# Edits to a minibinder against ribosomal protein S7

The target is 30S ribosomal protein S7 from Eustigmatophyceae.

Target sequence: MKNCKKKAQYLTRKFINHLMLDGKKQKAEKIFVESLNLIYEKEKKDCLTVFFRALENSKPLVEIRSIRRGGATYQVPIPIHENRSLSLAIKWLINAARKKGSFTAFNLSITLLKASKNQGDCIKKREAIHKVALKNRSFVHFRRF

Starting binder: DLSEEELEKLGEKLAEKLKKKYGDKLDPEPVLLFVDEDGNAWYRFKLDDGSFIIENEKVPYRRKAQ

All structures and binding outcomes here are computed, with no affinity measurements behind them.

## E4D+F52I

According to the prediction, E4D+F52I binds worse than the template, the best design so far and here the starting binder. In helix 1, D4 keeps the salt bridge to target K6. In strand 3, F52 lies against target L36, N37, Y40 and K45 through C47, whereas I52 reaches only Y40 and C47. Reduced packing may explain the loss, though neither edit is isolated.

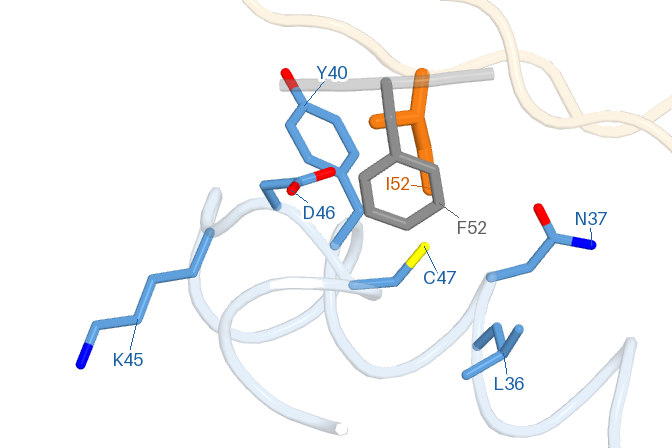
F52I beside target L36, Y40 and C47, with the old side chain gray, the new orange and target residues blue. Throughout, dashed lines are the polar contacts of just the one model drawn; the text counts only contacts that most of the models share.

## E16K+R44Y+I54V

Benchmarked against the template, E16K+R44Y+I54V ranks far lower for predicted binding. The mutant cannot be placed reliably. Helix residue E16 has no steady contact, but R44 in strand 2 forms a salt bridge with target D46, and I54 in strand 3 rests on target L36. Losing either interaction could contribute.

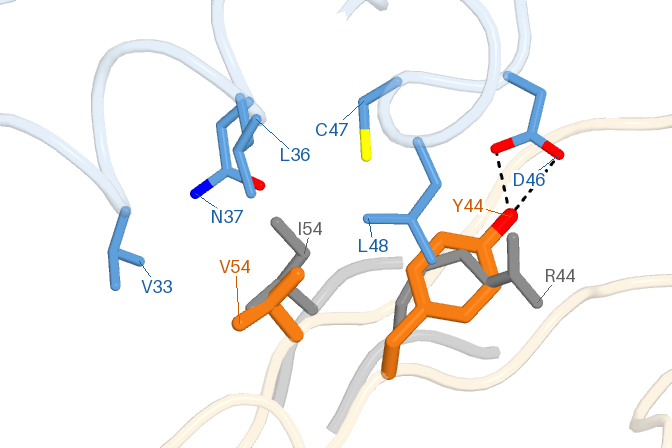
R44Y+I54V with target V33, L36, N37, D46, C47 and L48.

## L33A

Once L33A is introduced, the design becomes a far weaker predicted binder. L33 in strand 1 packs against target L48, and the alanine mutant has no dependable pose. The larger hydrophobic side chain probably supports the interface, the binder's fold, or both.

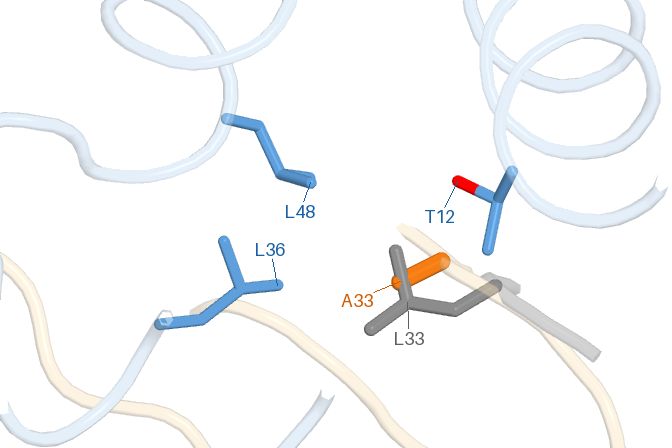
L33A with target T12, L36 and L48.

## D36S

D36S registers a rise in predicted affinity. D36 in strand 1 holds a negative charge near target E29, which neutral serine only grazes. Relief of repulsion plausibly outweighs the lost hydrogen bond from binder D38 to target Q26. This mutant becomes the template.

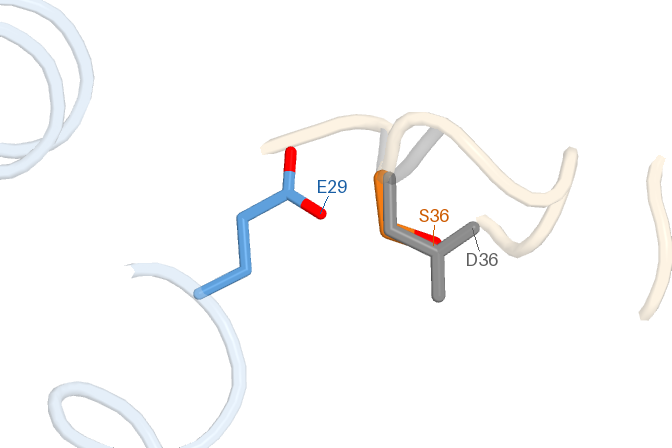
D36S beside target E29.

## L32H+E37Q+I54Q

Modelled binding under L32H+E37Q+I54Q is severely impaired. In the template, strand 1 residue L32 meets target Q9, loop residue E37 makes a backbone hydrogen bond to target E29, and I54 meets target L36. Polar replacements may spoil the packing, but no reliable pose shows how.

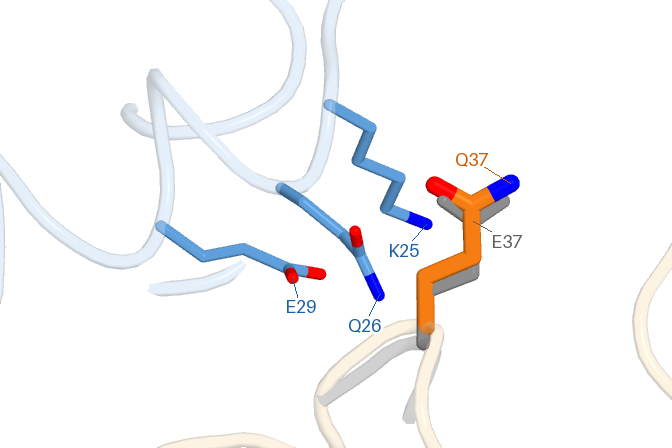
E37Q with target K25, Q26 and E29.

## I54V

The computed reading of I54V is a probable large loss in affinity. Valine, one carbon smaller, leaves target L36 and only brushes V33 and N37, while binder V31 loses target K5. This template appears to depend on isoleucine's reach.

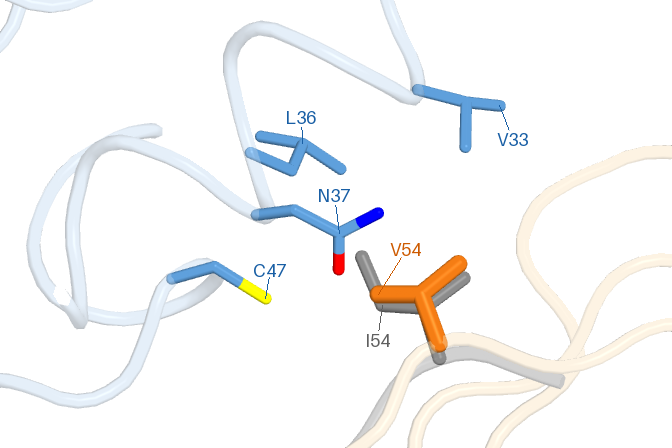
I54V with target V33, L36, N37 and C47.

## L32P+L47F+F52S

According to the prediction, L32P+L47F+F52S binds better than the template. P32 touches target K5 as well as Q9, while position 47 in strand 2 makes no steady contact before or after. S52 trades broad aromatic packing for a hydrogen bond to the backbone of target C47, and I54 gains a backbone hydrogen bond to target N37. These bonds may seat strand 3 better, although binder E8 loses its salt bridge to target K5. All three edits are carried forward, their separate contributions unknown.

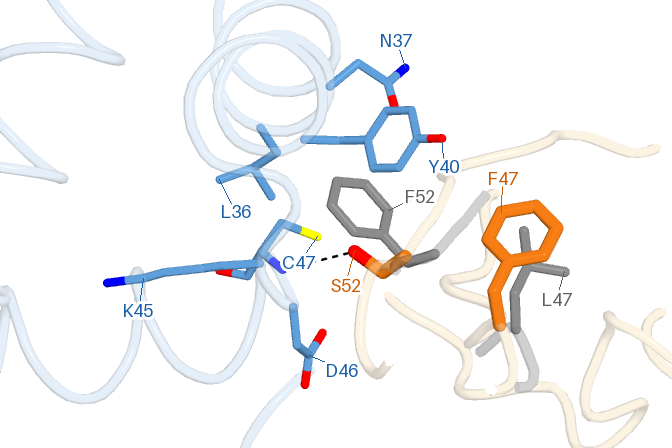
L47F+F52S with target N37, Y40, D46 and C47.

## I54V on the P32, F47, S52 template

Benchmarked against this template, I54V ranks about equally for predicted binding. I54 contacts target L36, N37 and C47, whereas V54 packs against target V33 and N37 in a different pose. The rearrangement may compensate for the smaller side chain, so an edit's cost evidently depends on its background. The template keeps I54.

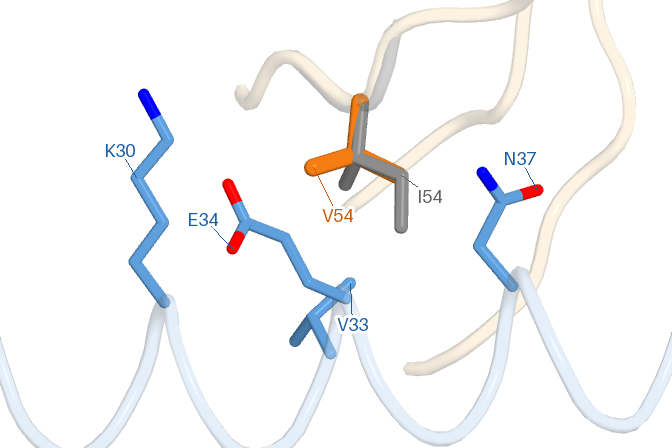
I54V with target K30, V33, E34 and N37, the old binder overlaid on the new pose.

## E16K+P32L+S52F

Once E16K+P32L+S52F is introduced, the design is expected to bind more weakly. Position 16 still lacks steady contact, and L32 loses target K5. F52 recovers its broad packing, but the hydrogen bonds from binder positions 50, 52 and 54 to target D46, C47 and N37, respectively, disappear. Those bonds may be worth more than aromatic coverage.

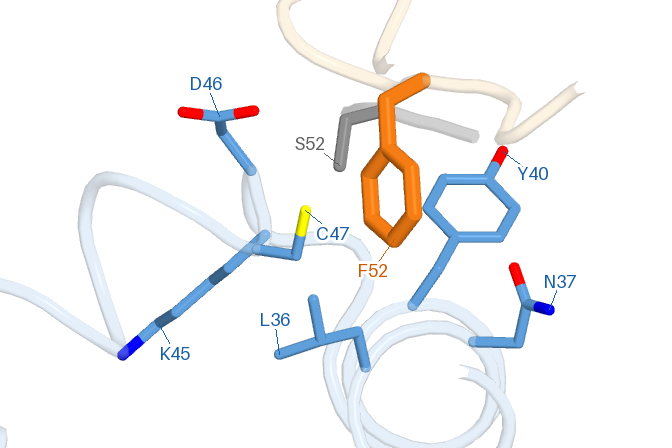
S52F with target L36, N37, Y40, K45, D46 and C47.

## S36R+D38H+I54L

S36R+D38H+I54L registers a steep fall in predicted affinity. R36 hydrogen-bonds to target Q26 and rests on target E29, loop residue 38 loses its faint touch on Q26, and L54 adds target V33 to isoleucine's contacts. However, binder E37 loses target K25 and its backbone hydrogen bond to target E29. Disturbing this loop may cost more than the new contacts supply.

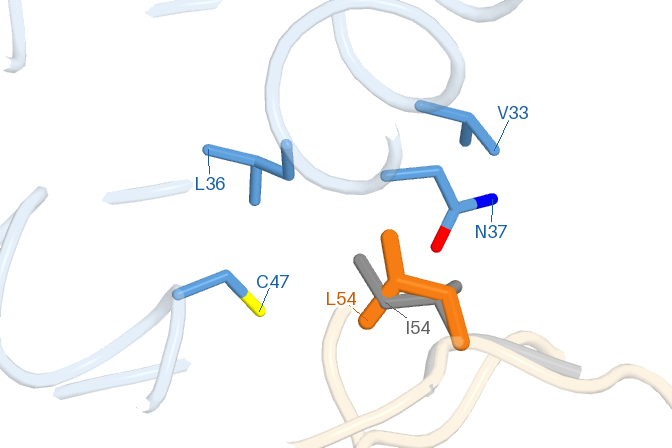
I54L with target V33, L36, N37 and C47.

## E29K

Modelled binding under E29K is greatly impaired. The binder's own E29, in a loop, forms a salt bridge with target K5. Lysine would bring positive charges together, a likely reason that no trustworthy pose emerges.

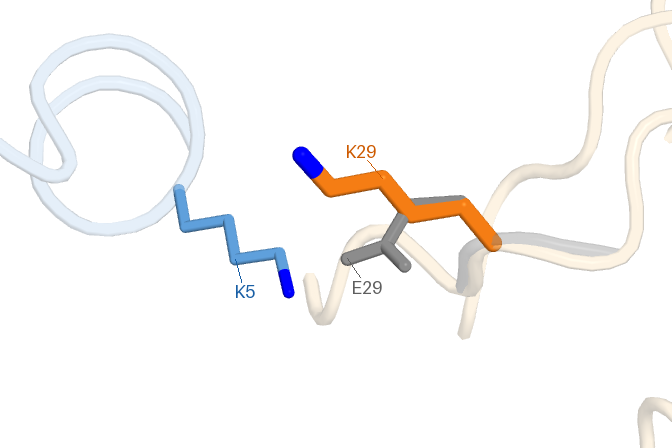
E29K beside target K5, the mutant overlaid on the template's pose.

## K46R

The computed reading of K46R is that it probably makes no real difference. In strand 2, arginine packs against target D46, which lysine only skims. The charge is conserved and the closer contact brings no evident benefit, so K46 stays.

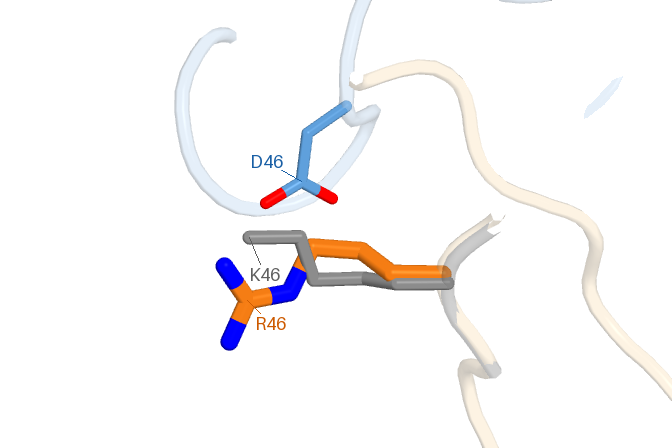
K46R beside target D46.

## P30A

According to the prediction, P30A binds much like the template and is not retained. Either loop residue only grazes target K5. The salt bridge from binder E29 to K5 disappears without evident cost, suggesting that E29K suffers more from the added positive charge than from the missing bridge.

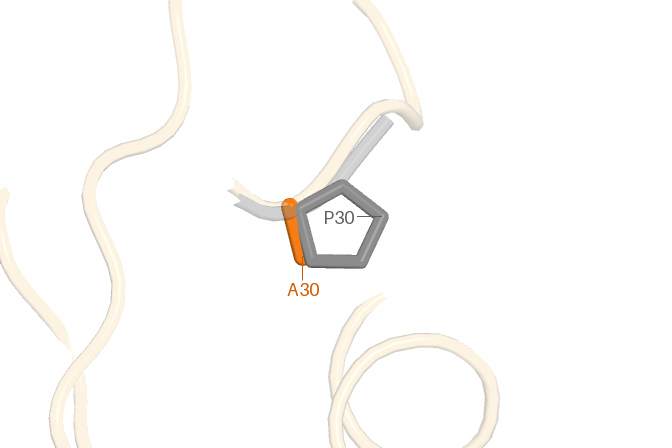
P30A, with no target residue near enough to draw.

## E4Q+P32K+F34W

Benchmarked against the template, E4Q+P32K+F34W ranks far lower for predicted binding. The pose changes, and neither Q4 nor K32 holds a steady contact. F34 in strand 1 sits against target T12, I16, E29 and V33, and tryptophan also reaches F32, L36 and L48. Its bulk may displace the binder, or target K5 may repel K32; wider contact need not mean a better fit.

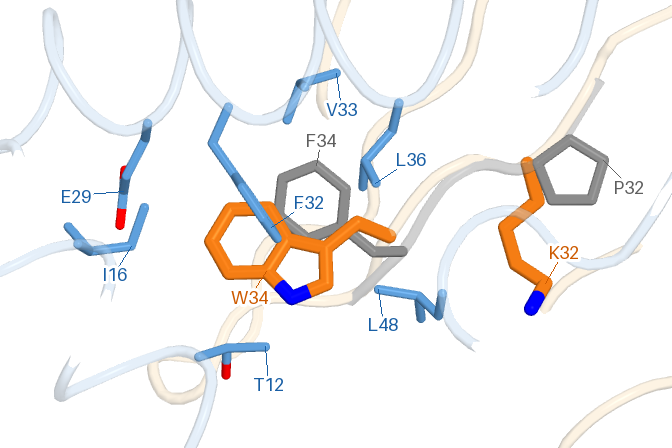
P32K+F34W with target T12, I16, F32, V33 and L48, the old binder overlaid on the new pose.

## I54V+N56A

Once I54V+N56A is introduced, the design becomes a tighter predicted binder and the new template. V54 keeps target L36 and the backbone hydrogen bond to target N37, while position 56 in strand 3 has no steady contact either way. Since I54V alone is neutral on the same template, N56A appears to help alongside valine, though the contacts do not explain why.

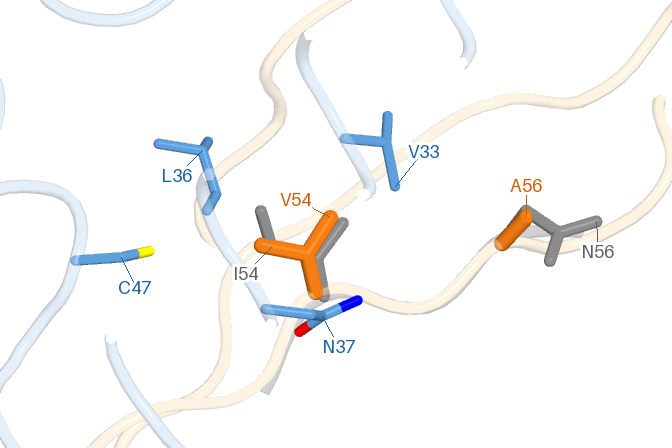
I54V+N56A with target V33, L36, N37 and C47.

## F34I+F47W+S52N

F34I+F47W+S52N registers a large drop in predicted affinity. The edits alter F34's packing around target I16, the contact F47 now makes with target Y40, and the serine bonded to the backbone of target C47. Without a credible pose or separate mutants, the loss cannot be apportioned.

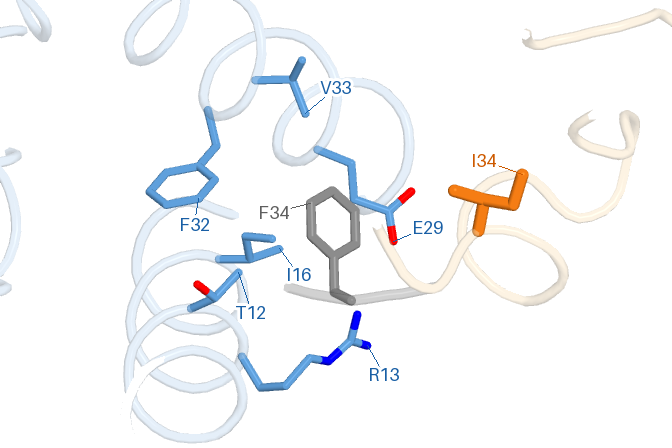
F34I with target T12, I16, E29 and V33, the mutant overlaid on the template's pose.

## E4Y

Modelled binding under E4Y is impaired. E4 lightly touches target K6, and tyrosine only brushes target K5 and Q9. Such marginal contacts explain little, though a negative charge near these lysines may be useful.

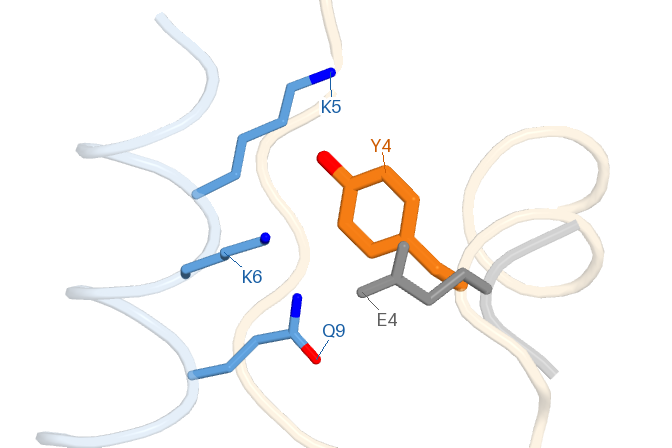
E4Y with target K5, K6 and Q9.

## F34E+W42M

The computed reading of F34E+W42M is a probable large loss in affinity. Glutamate would bring a charge into a largely hydrophobic patch beside target E29, while methionine replaces the strand 2 ring that rests on target V33. Either could explain why the mutant finds no reliable pose.

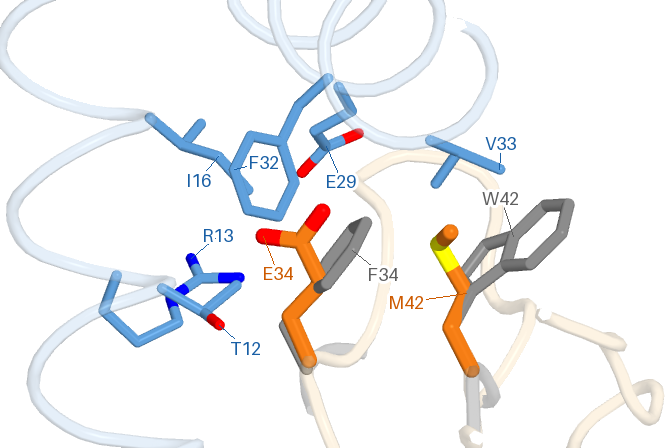
F34E+W42M with target T12, I16, E29 and V33, the mutant overlaid on the template's pose.

## L32P+D36S+L47F+F52S+I54V+N56A

The best design overall carries these edits and ranks far above the start for predicted binding, with a confidently modelled interface.

Final binder: DLSEEELEKLGEKLAEKLKKKYGDKLDPEPVPLFVSEDGNAWYRFKFDDGSSIVEAEKVPYRRKAQ

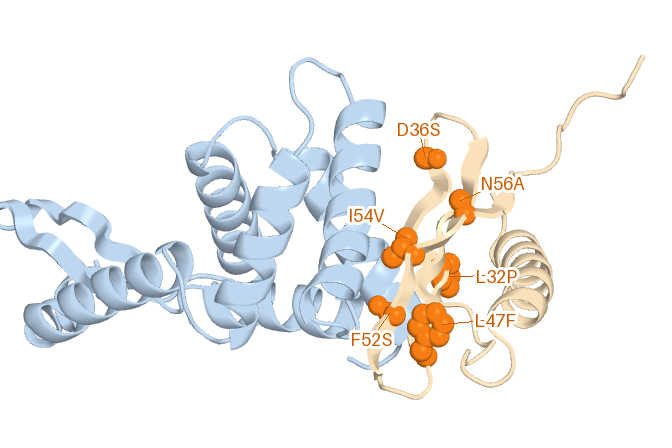
The final complex, with the target pale blue, the binder pale orange and side chains that differ from the start as orange spheres.

The predictions favor a hydrophobic center: binder V31 and L33 against target L48, F34 against target T12, I16 and V33, and W42 against target V33. Beside it, they favor a hydrogen-bonded strand 3, with G50, a small polar S52 and V54 bonding to target D46, C47 and N37, respectively. Position 54 suits a branched hydrophobic side chain on target L36, with valine favored only in the mutant that also carries A56. Binder F47 and I53 cover target Y40, and P32 meets target K5 and Q9.

At the edges, they favor acidic residues at binder positions 4 and 29 near target K5 and K6, arginine at 44 opposite target D46, and a small neutral residue at 36 near target E29, with the binder's E37 loop undisturbed. They argue against shrinking L33 or placing like charges together and, less directly because the edits come in combinations, against replacing F34 or restoring bulk at position 52.